# Design review: nanobody swaps against CHCHD7

Target, human coiled-coil-helix-coiled-coil-helix domain-containing protein 7 (CHCHD7): MPSVTQRLRDPDINPCLSESDASTRCLDENNYDRERCSTYFLRYKNCRRFWNSIVMQRRKNGVKPFMPTAAERDEILRAVGNMPY

Starting binder, a 123-residue nanobody: EVQLVESGGGLVQPGRSLTLSCAASGFTFSSYAMGWYRQAPGKQRELVAAISSGSTLYADSVKGRFTISRDNAKNSIYLQMNSLRPEDTALYYCAKPEYYFASYFDELGMDYWGQGTQVTVSS

Backbone model:
């Protein structure tokens, strides 16, 4: 069985892993100077906002799973055209 | 208005126990993962424990000593801290994300924070 930590890093469950990792990497590389990393934090926040809006739409329409899988999210992003975050 | 209020901190001797409480209001409590974080002086705030529906996660440094629990009827989470050590001395915070699917071991994913309750473990 995968651990709780492994489940939380599963891309089918967590849509914003790369944005979170990029934010953490920025902090590590800049001696935890949060001001230098604000662009990364904003991307991560916008990523979470965007996918929350998709989840809310799918819940309203009864489409499961409410959080799209990694493959479904790729399709949604292609359909949007411009990266929304 | 989201409010998170921690309590139960204090000064204790090494080897003793404490229970922290976090009372939550202003949101549908049972829908969200929540977590305990701590910050020792001069250190970064770190995850201690997190709880979701059906799952818990612990920092390696507290596994086997600390237990997170949840009471949806009281809109509260708890942290039972056993076998306390001086290195557990910190300000302990309760936190929640804005969205229910957020990673609760990721501090950057937590959007609302309590004021904290101080735990001091000293002879």
């Amino acid at each position: 069985m995968p651990s709780v930590t492994q489940r939380l890093r599963d891309p089918d469950i967590n849509p914003c892993l790369s944005e979170s990792d990029a934010s953490t990497r920025c902090l590590d590389e800049n001696n935890y100077d949060r001001e230098r990393c604000s662009t990364y934090f904003l991307r991560y926040k916008n990523c979470r906002r965007f996918w929350n809006s998709i989840v809310m739409q799918r819940r309203k329409n009864g489409v499961k799973p409410f959080m799209p899988t990694a493959a479904e999210r790729d399709e949604i992003l292609r359909a949007v055209g411009n990266m929304p975050y | 208005e989201v409010q998170l209020v921690e309590s139960g901190g204090g000064l204790v001797q090494p080897g003793r126990s404490l229970t922290l409480s976090c009372a939550a209001s202003g949101f549908t409590f049972s829908s969200y993962a929540m977590g305990w974080y701590r910050q020792a002086p001069g250190k970064q705030r770190e995850l201690v424990a997190a709880i979701s529906s059906g799952s818990t996660l612990y920092a390696d440094s507290v596994k086997g000593r600390f237990t997170i629990s949840r009471d949806n009827a009281k809109n509260s989470i708890y942290l039972q801290m056993n076998s306390l050590r001086p290195e557990d001395t910190a300000l302990y915070y309760c936190a929640k994300p804005e969205y229910y699917f957020a990673s609760y071991f990721d501090e950057l994913g937590m959007d609302y924070w309590g004021q904290g309750t101080q735990v001091t473990v000293s002879s």

The site was mostly helical, and the starting binder engaged it chiefly through CDR3. Binder Y99, Y100 and F101 covered the target helix from R48 to V55, with F101 also reaching target M67. Binder D106 hydrogen-bonded to target S20 and Y44, and binder L108 rested on target F41 and Y44. Binder G109 and D111 both met target R48, while framework residue Q44 touched target Y32.

Residues are numbered sequentially along each chain, not by an antibody scheme. All structures and binding effects here were computed, not measured in a laboratory.

## Design 1: G109->F

Carrying G109->F in CDR3, the binder was predicted to be impaired in binding relative to its parent, the starting design. The glycine backbone had hydrogen-bonded to target R48, whereas the variant could not be placed reliably. A bulky ring may not have fitted, or the loop may have needed glycine's flexibility. The swap was dropped.

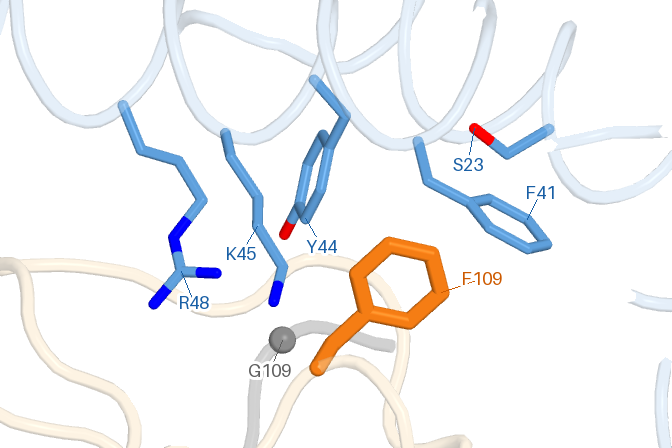
G109->F near target F41, Y44 and R48, with the old side chain in gray, the new one in orange and target residues in blue. The close-ups each come from a single predicted structure, whose polar contacts are dashed; the text follows the consensus of the predictions, so the two can differ.

## Design 2: Y100->D

With Y100->D in CDR3, the modelled binder held the target more firmly. Tyrosine had leaned on target V55, while aspartate formed a salt bridge with target R59. Pairing with that positive charge was apparently worth more than the hydrophobic contact. This design became the parent.

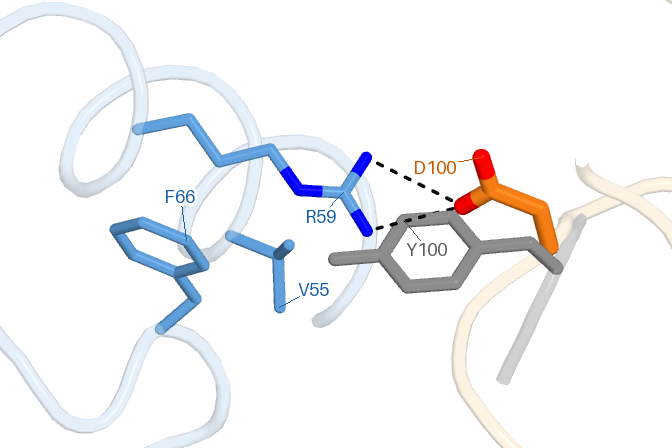
Y100->D beside target V55, R59 and F66.

## Design 3: Y104->I and L108->F

Relative to the parent, the CDR3 swaps Y104->I and L108->F were predicted to strongly disfavor complex formation. Binder Y104 had lain against target Y44 and R48, and binder L108 against target S23, L27, F41 and Y44. No dependable bound structure emerged for the variant. Reshaping both side chains around target Y44 may have spoiled the fit, but this design alone could not apportion the blame. Neither swap was kept.

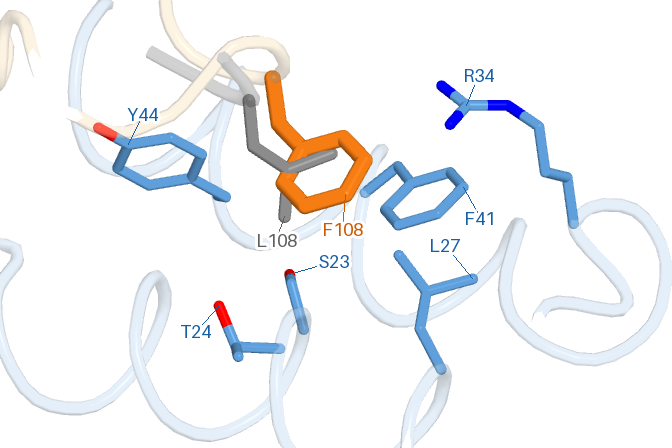
L108->F among target S23, L27, F41 and Y44.

## Design 4: D100->W and S103->N

Together, D100->W and S103->N in CDR3 were probably unfavorable for predicted binding. Tryptophan lay against target V55 and R59 but gave up the salt bridge. Binder S103 had only grazed target L8 and N14, and asparagine settled against L8 as binder F105 lost contact with it. Binder Y104 gained contact with target N14 and hydrogen bonds to target S20 and Y44. Losing the charge pair was a plausible cost, although the swaps were not separated. The parent stayed.

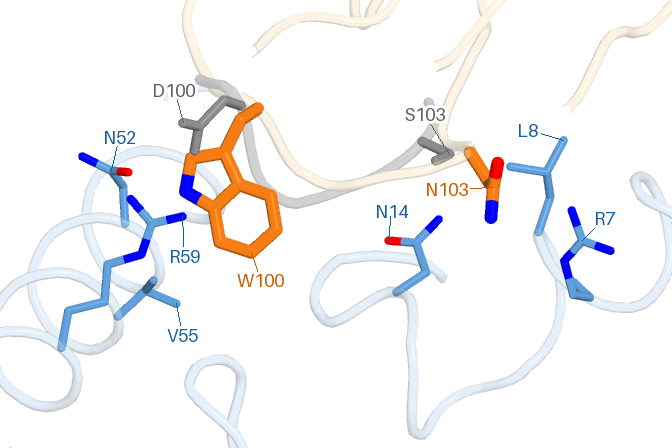
D100->W and S103->N with target L8, N14, V55 and R59.

## Design 5: L108->F

When L108->F was tried alone, computed binding to the target dropped. The ring kept leucine's partners, target S23, L27, F41 and Y44, and added T24, but the binder shifted. Binder Q44, L47 and S55 made new interactions with target Y32, V4 and M1, respectively, while binder F105 left target L8. The larger residue seemed to fit only by displacing the binder, and it was dropped. The milder loss than in design 3 suggested that Y104->I had added to the damage there.

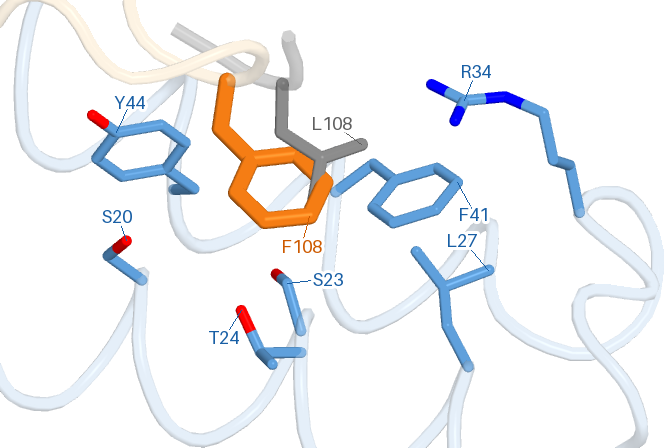
L108->F with target S23, T24, L27, F41 and Y44.

## Design 6: D111->E

D111->E in CDR3 was expected to weaken binding greatly. Aspartate had formed a salt bridge with target R48, and the glutamate variant had no trustworthy placement on the target. Glutamate keeps the charge but adds a methylene, so the pairing probably depended on precise reach. The parent kept D111.

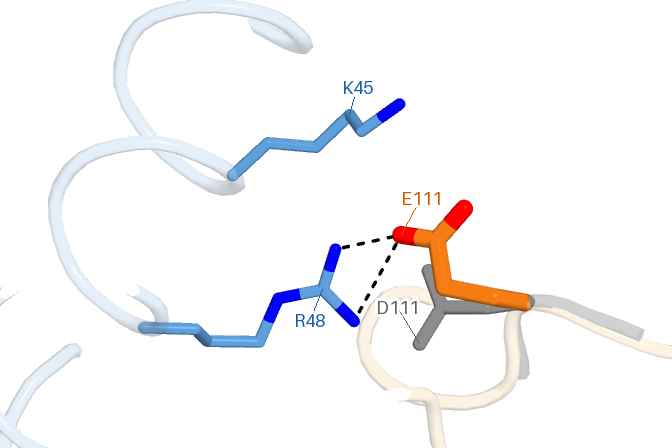
D111->E next to target K45 and R48.

## Design 7: S52->Y and S103->T

Carrying S52->Y in CDR2 and S103->T in CDR3, the binder was improved in predicted binding over the parent. Neither serine nor tyrosine at binder position 52 touched the target consistently, and T103, like the serine before it, only brushed target L8 and N14. Binder D106 lost its hydrogen bond to target S20. These contacts did not explain the gain, and neither swap could be credited alone. Both were carried into the new parent.

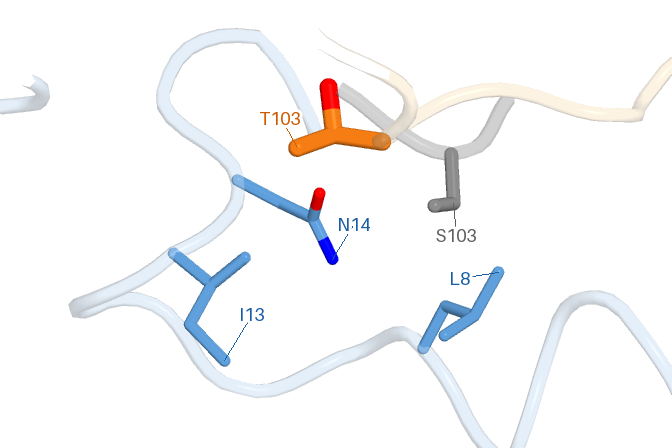
S103->T near target L8, I13 and N14.

## Design 8: F101->Q

With F101->Q in CDR3, the modelled binder probably held the target less firmly. Phenylalanine had sat against target R48, N52 and M67. Glutamine kept M67 and hydrogen-bonded to N52 but lost R48, while binder D106 regained its bond to target S20. The polar gains apparently did not make up for the missing aromatic surface, and the swap was set aside.

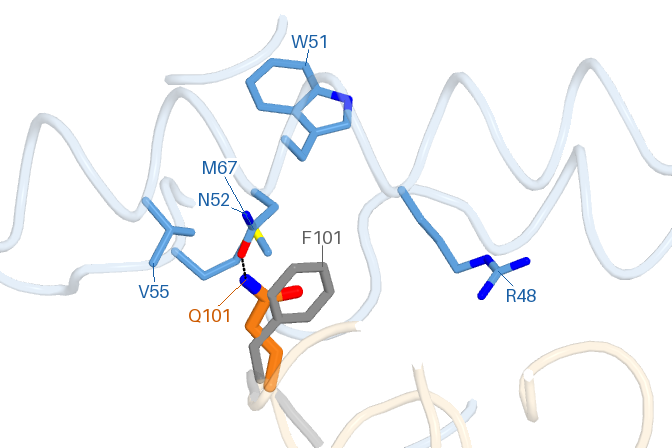
F101->Q among target R48, N52 and M67.

## Design 9: Y104->T

Relative to the parent, Y104->T seemed to leave predicted complex formation about unaffected. In this parent, the tyrosine only skimmed target N14 and Y44. Threonine hydrogen-bonded to target S20 and Y44, and binder Y52 came against target V4 and L8. The new bonds may have merely repaid the cost of taking polar groups out of water. The parent was retained.

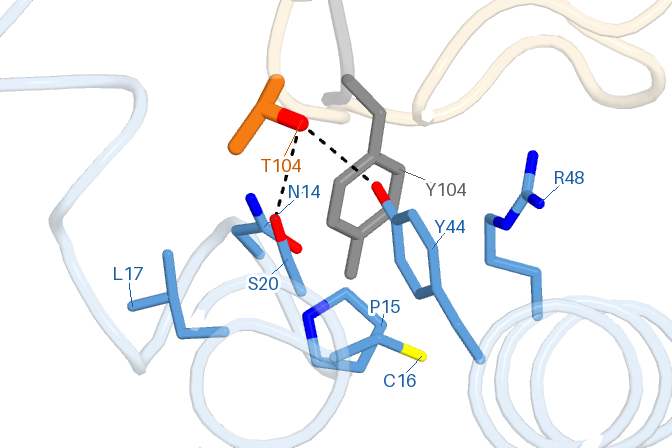
Y104->T with target N14, S20 and Y44.

## Design 10: F101->M

F101->M was computed to be highly unfavorable for binding. Methionine touched target N52 and V55 but lost the ring's contacts with target R48 and M67, and binder F105 came away from target L8. New hydrogen bonds from binder Q44, Y52 and Y99 to target Y32, R7 and R49, respectively, did not compensate. Hydrophobicity alone seemed insufficient here, perhaps because a flexible chain lacks a ring's broad, rigid face. The swap was dropped.

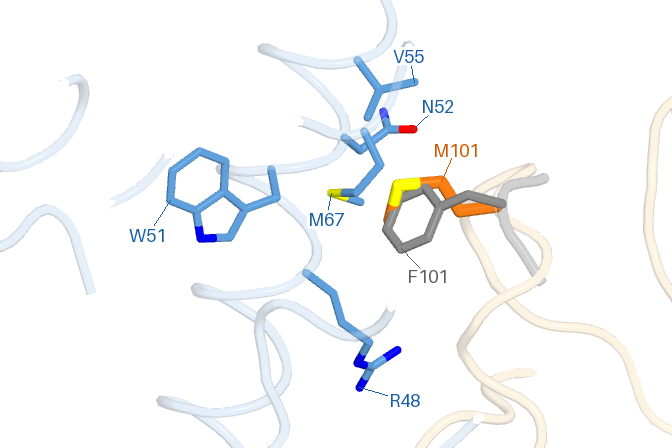
F101->M beside target R48, N52, V55 and M67.

## Design 11: F101->W

When F101->W was tried, predicted binding rose sharply. Tryptophan kept phenylalanine's contacts with target R48, N52 and M67, extended to target P15, W51 and V55, and hydrogen-bonded to N52. Binder Y52 also gained contact with target L8, and binder D106 recovered its bond to target S20. The indole offers a wider aromatic face together with a hydrogen-bond donor, which plausibly explained its advantage over phenylalanine, glutamine and methionine. This design became the parent.

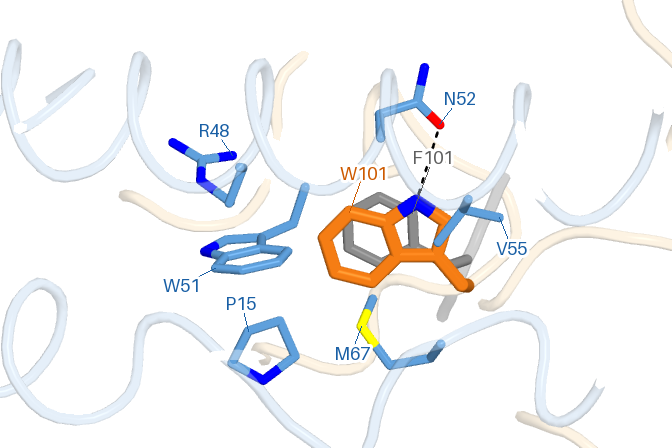
F101->W among target P15, R48, W51, N52, V55 and M67.

## Design 12: E107->W

E107->W in CDR3 was expected to weaken binding. Glutamate had formed a salt bridge with target R34, whereas tryptophan simply rested against it. Binder L57 gained contact with target V4, but binder W101 lost target W51, and the backbone hydrogen bond between binder L108 and target R48 disappeared. Either the lost charge or the added bulk could have been responsible. The parent stayed.

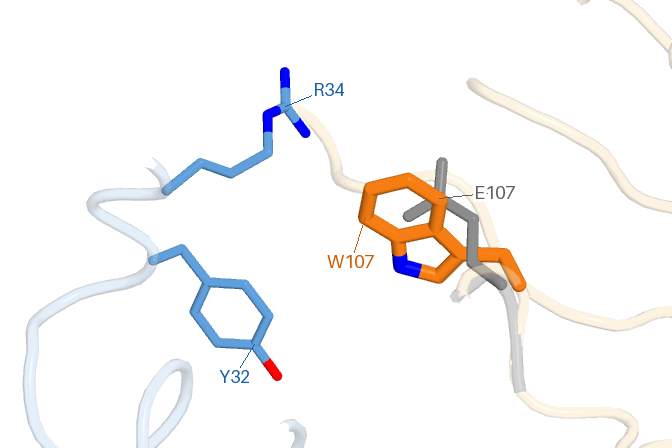
E107->W near target Y32 and R34.

## Design 13: E107->Q

Carrying E107->Q, the binder was essentially unchanged from the parent in predicted binding. Glutamine lost the salt bridge to target R34 and found no lasting partner, while binder L108 gained contact with target L27. The bridge therefore looked dispensable, which pointed to bulk as tryptophan's likelier problem. E107 was kept.

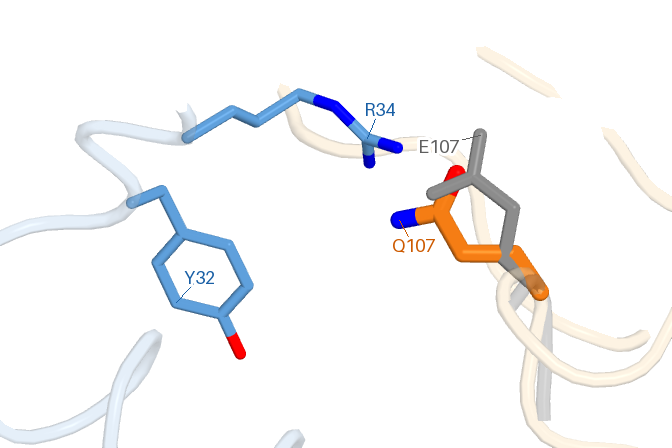
E107->Q near target Y32 and R34.

## Design 14: Y104->M

With Y104->M, the modelled binder held the target about as firmly as the parent. Here tyrosine had contacted target N14, P15, C16, Y44 and R48 and hydrogen-bonded to the P15 backbone, whereas methionine touched only target N14 and L17. Binder Y52, L57 and G109 gained interactions with target R7, V4 and R48, respectively, while binder Y52, W101 and T103 lost theirs with target L8, W51 and N14. These changes may have cancelled out. The swap was not carried forward.

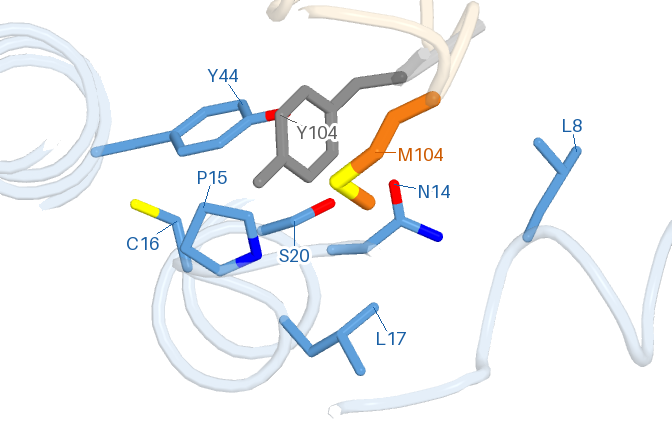
Y104->M with target N14, P15, L17 and Y44.

## The final design: S52->Y, Y100->D, F101->W and S103->T

Design 11 ranked best overall, with a confidently modelled interface and far better predicted binding than the start.

Final sequence: EVQLVESGGGLVQPGRSLTLSCAASGFTFSSYAMGWYRQAPGKQRELVAAIYSGSTLYADSVKGRFTISRDNAKNSIYLQMNSLRPEDTALYYCAKPEYDWATYFDELGMDYWGQGTQVTVSS

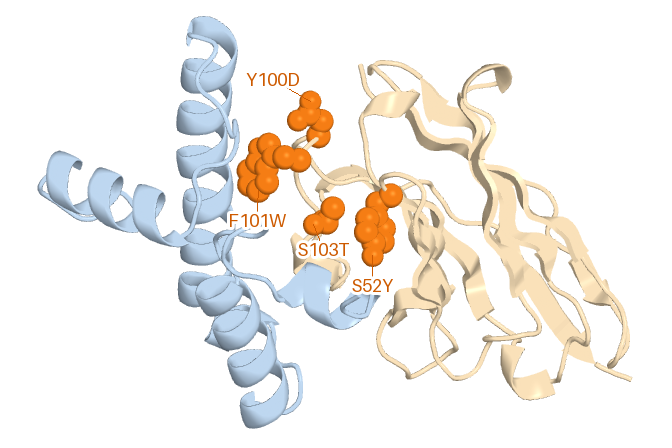
The whole final complex, with the target in pale blue, the binder in pale orange and side chains that differ from the start as orange spheres.

## What CHCHD7 wanted from a binder

The predictions favored a CDR3-led interface with a large aromatic at binder position 101, best supplied by tryptophan against target P15, R48, W51, N52, V55 and M67. They also favored aspartate at binder 100 for target R59, aspartate at binder 111 for target R48, leucine at binder 108 against target F41 and Y44, and glycine over phenylalanine at binder 109. Binder Y52 and T103 were supported only as a pair, and binder Y99 and D106 contacted the target but were never varied.

Binder position 104 tolerated threonine or methionine, and 107 tolerated glutamine, without a predicted gain. The predictions argued against bulky rings at binder positions 107 to 109, a longer acid at 111, and methionine or probably glutamine at 101.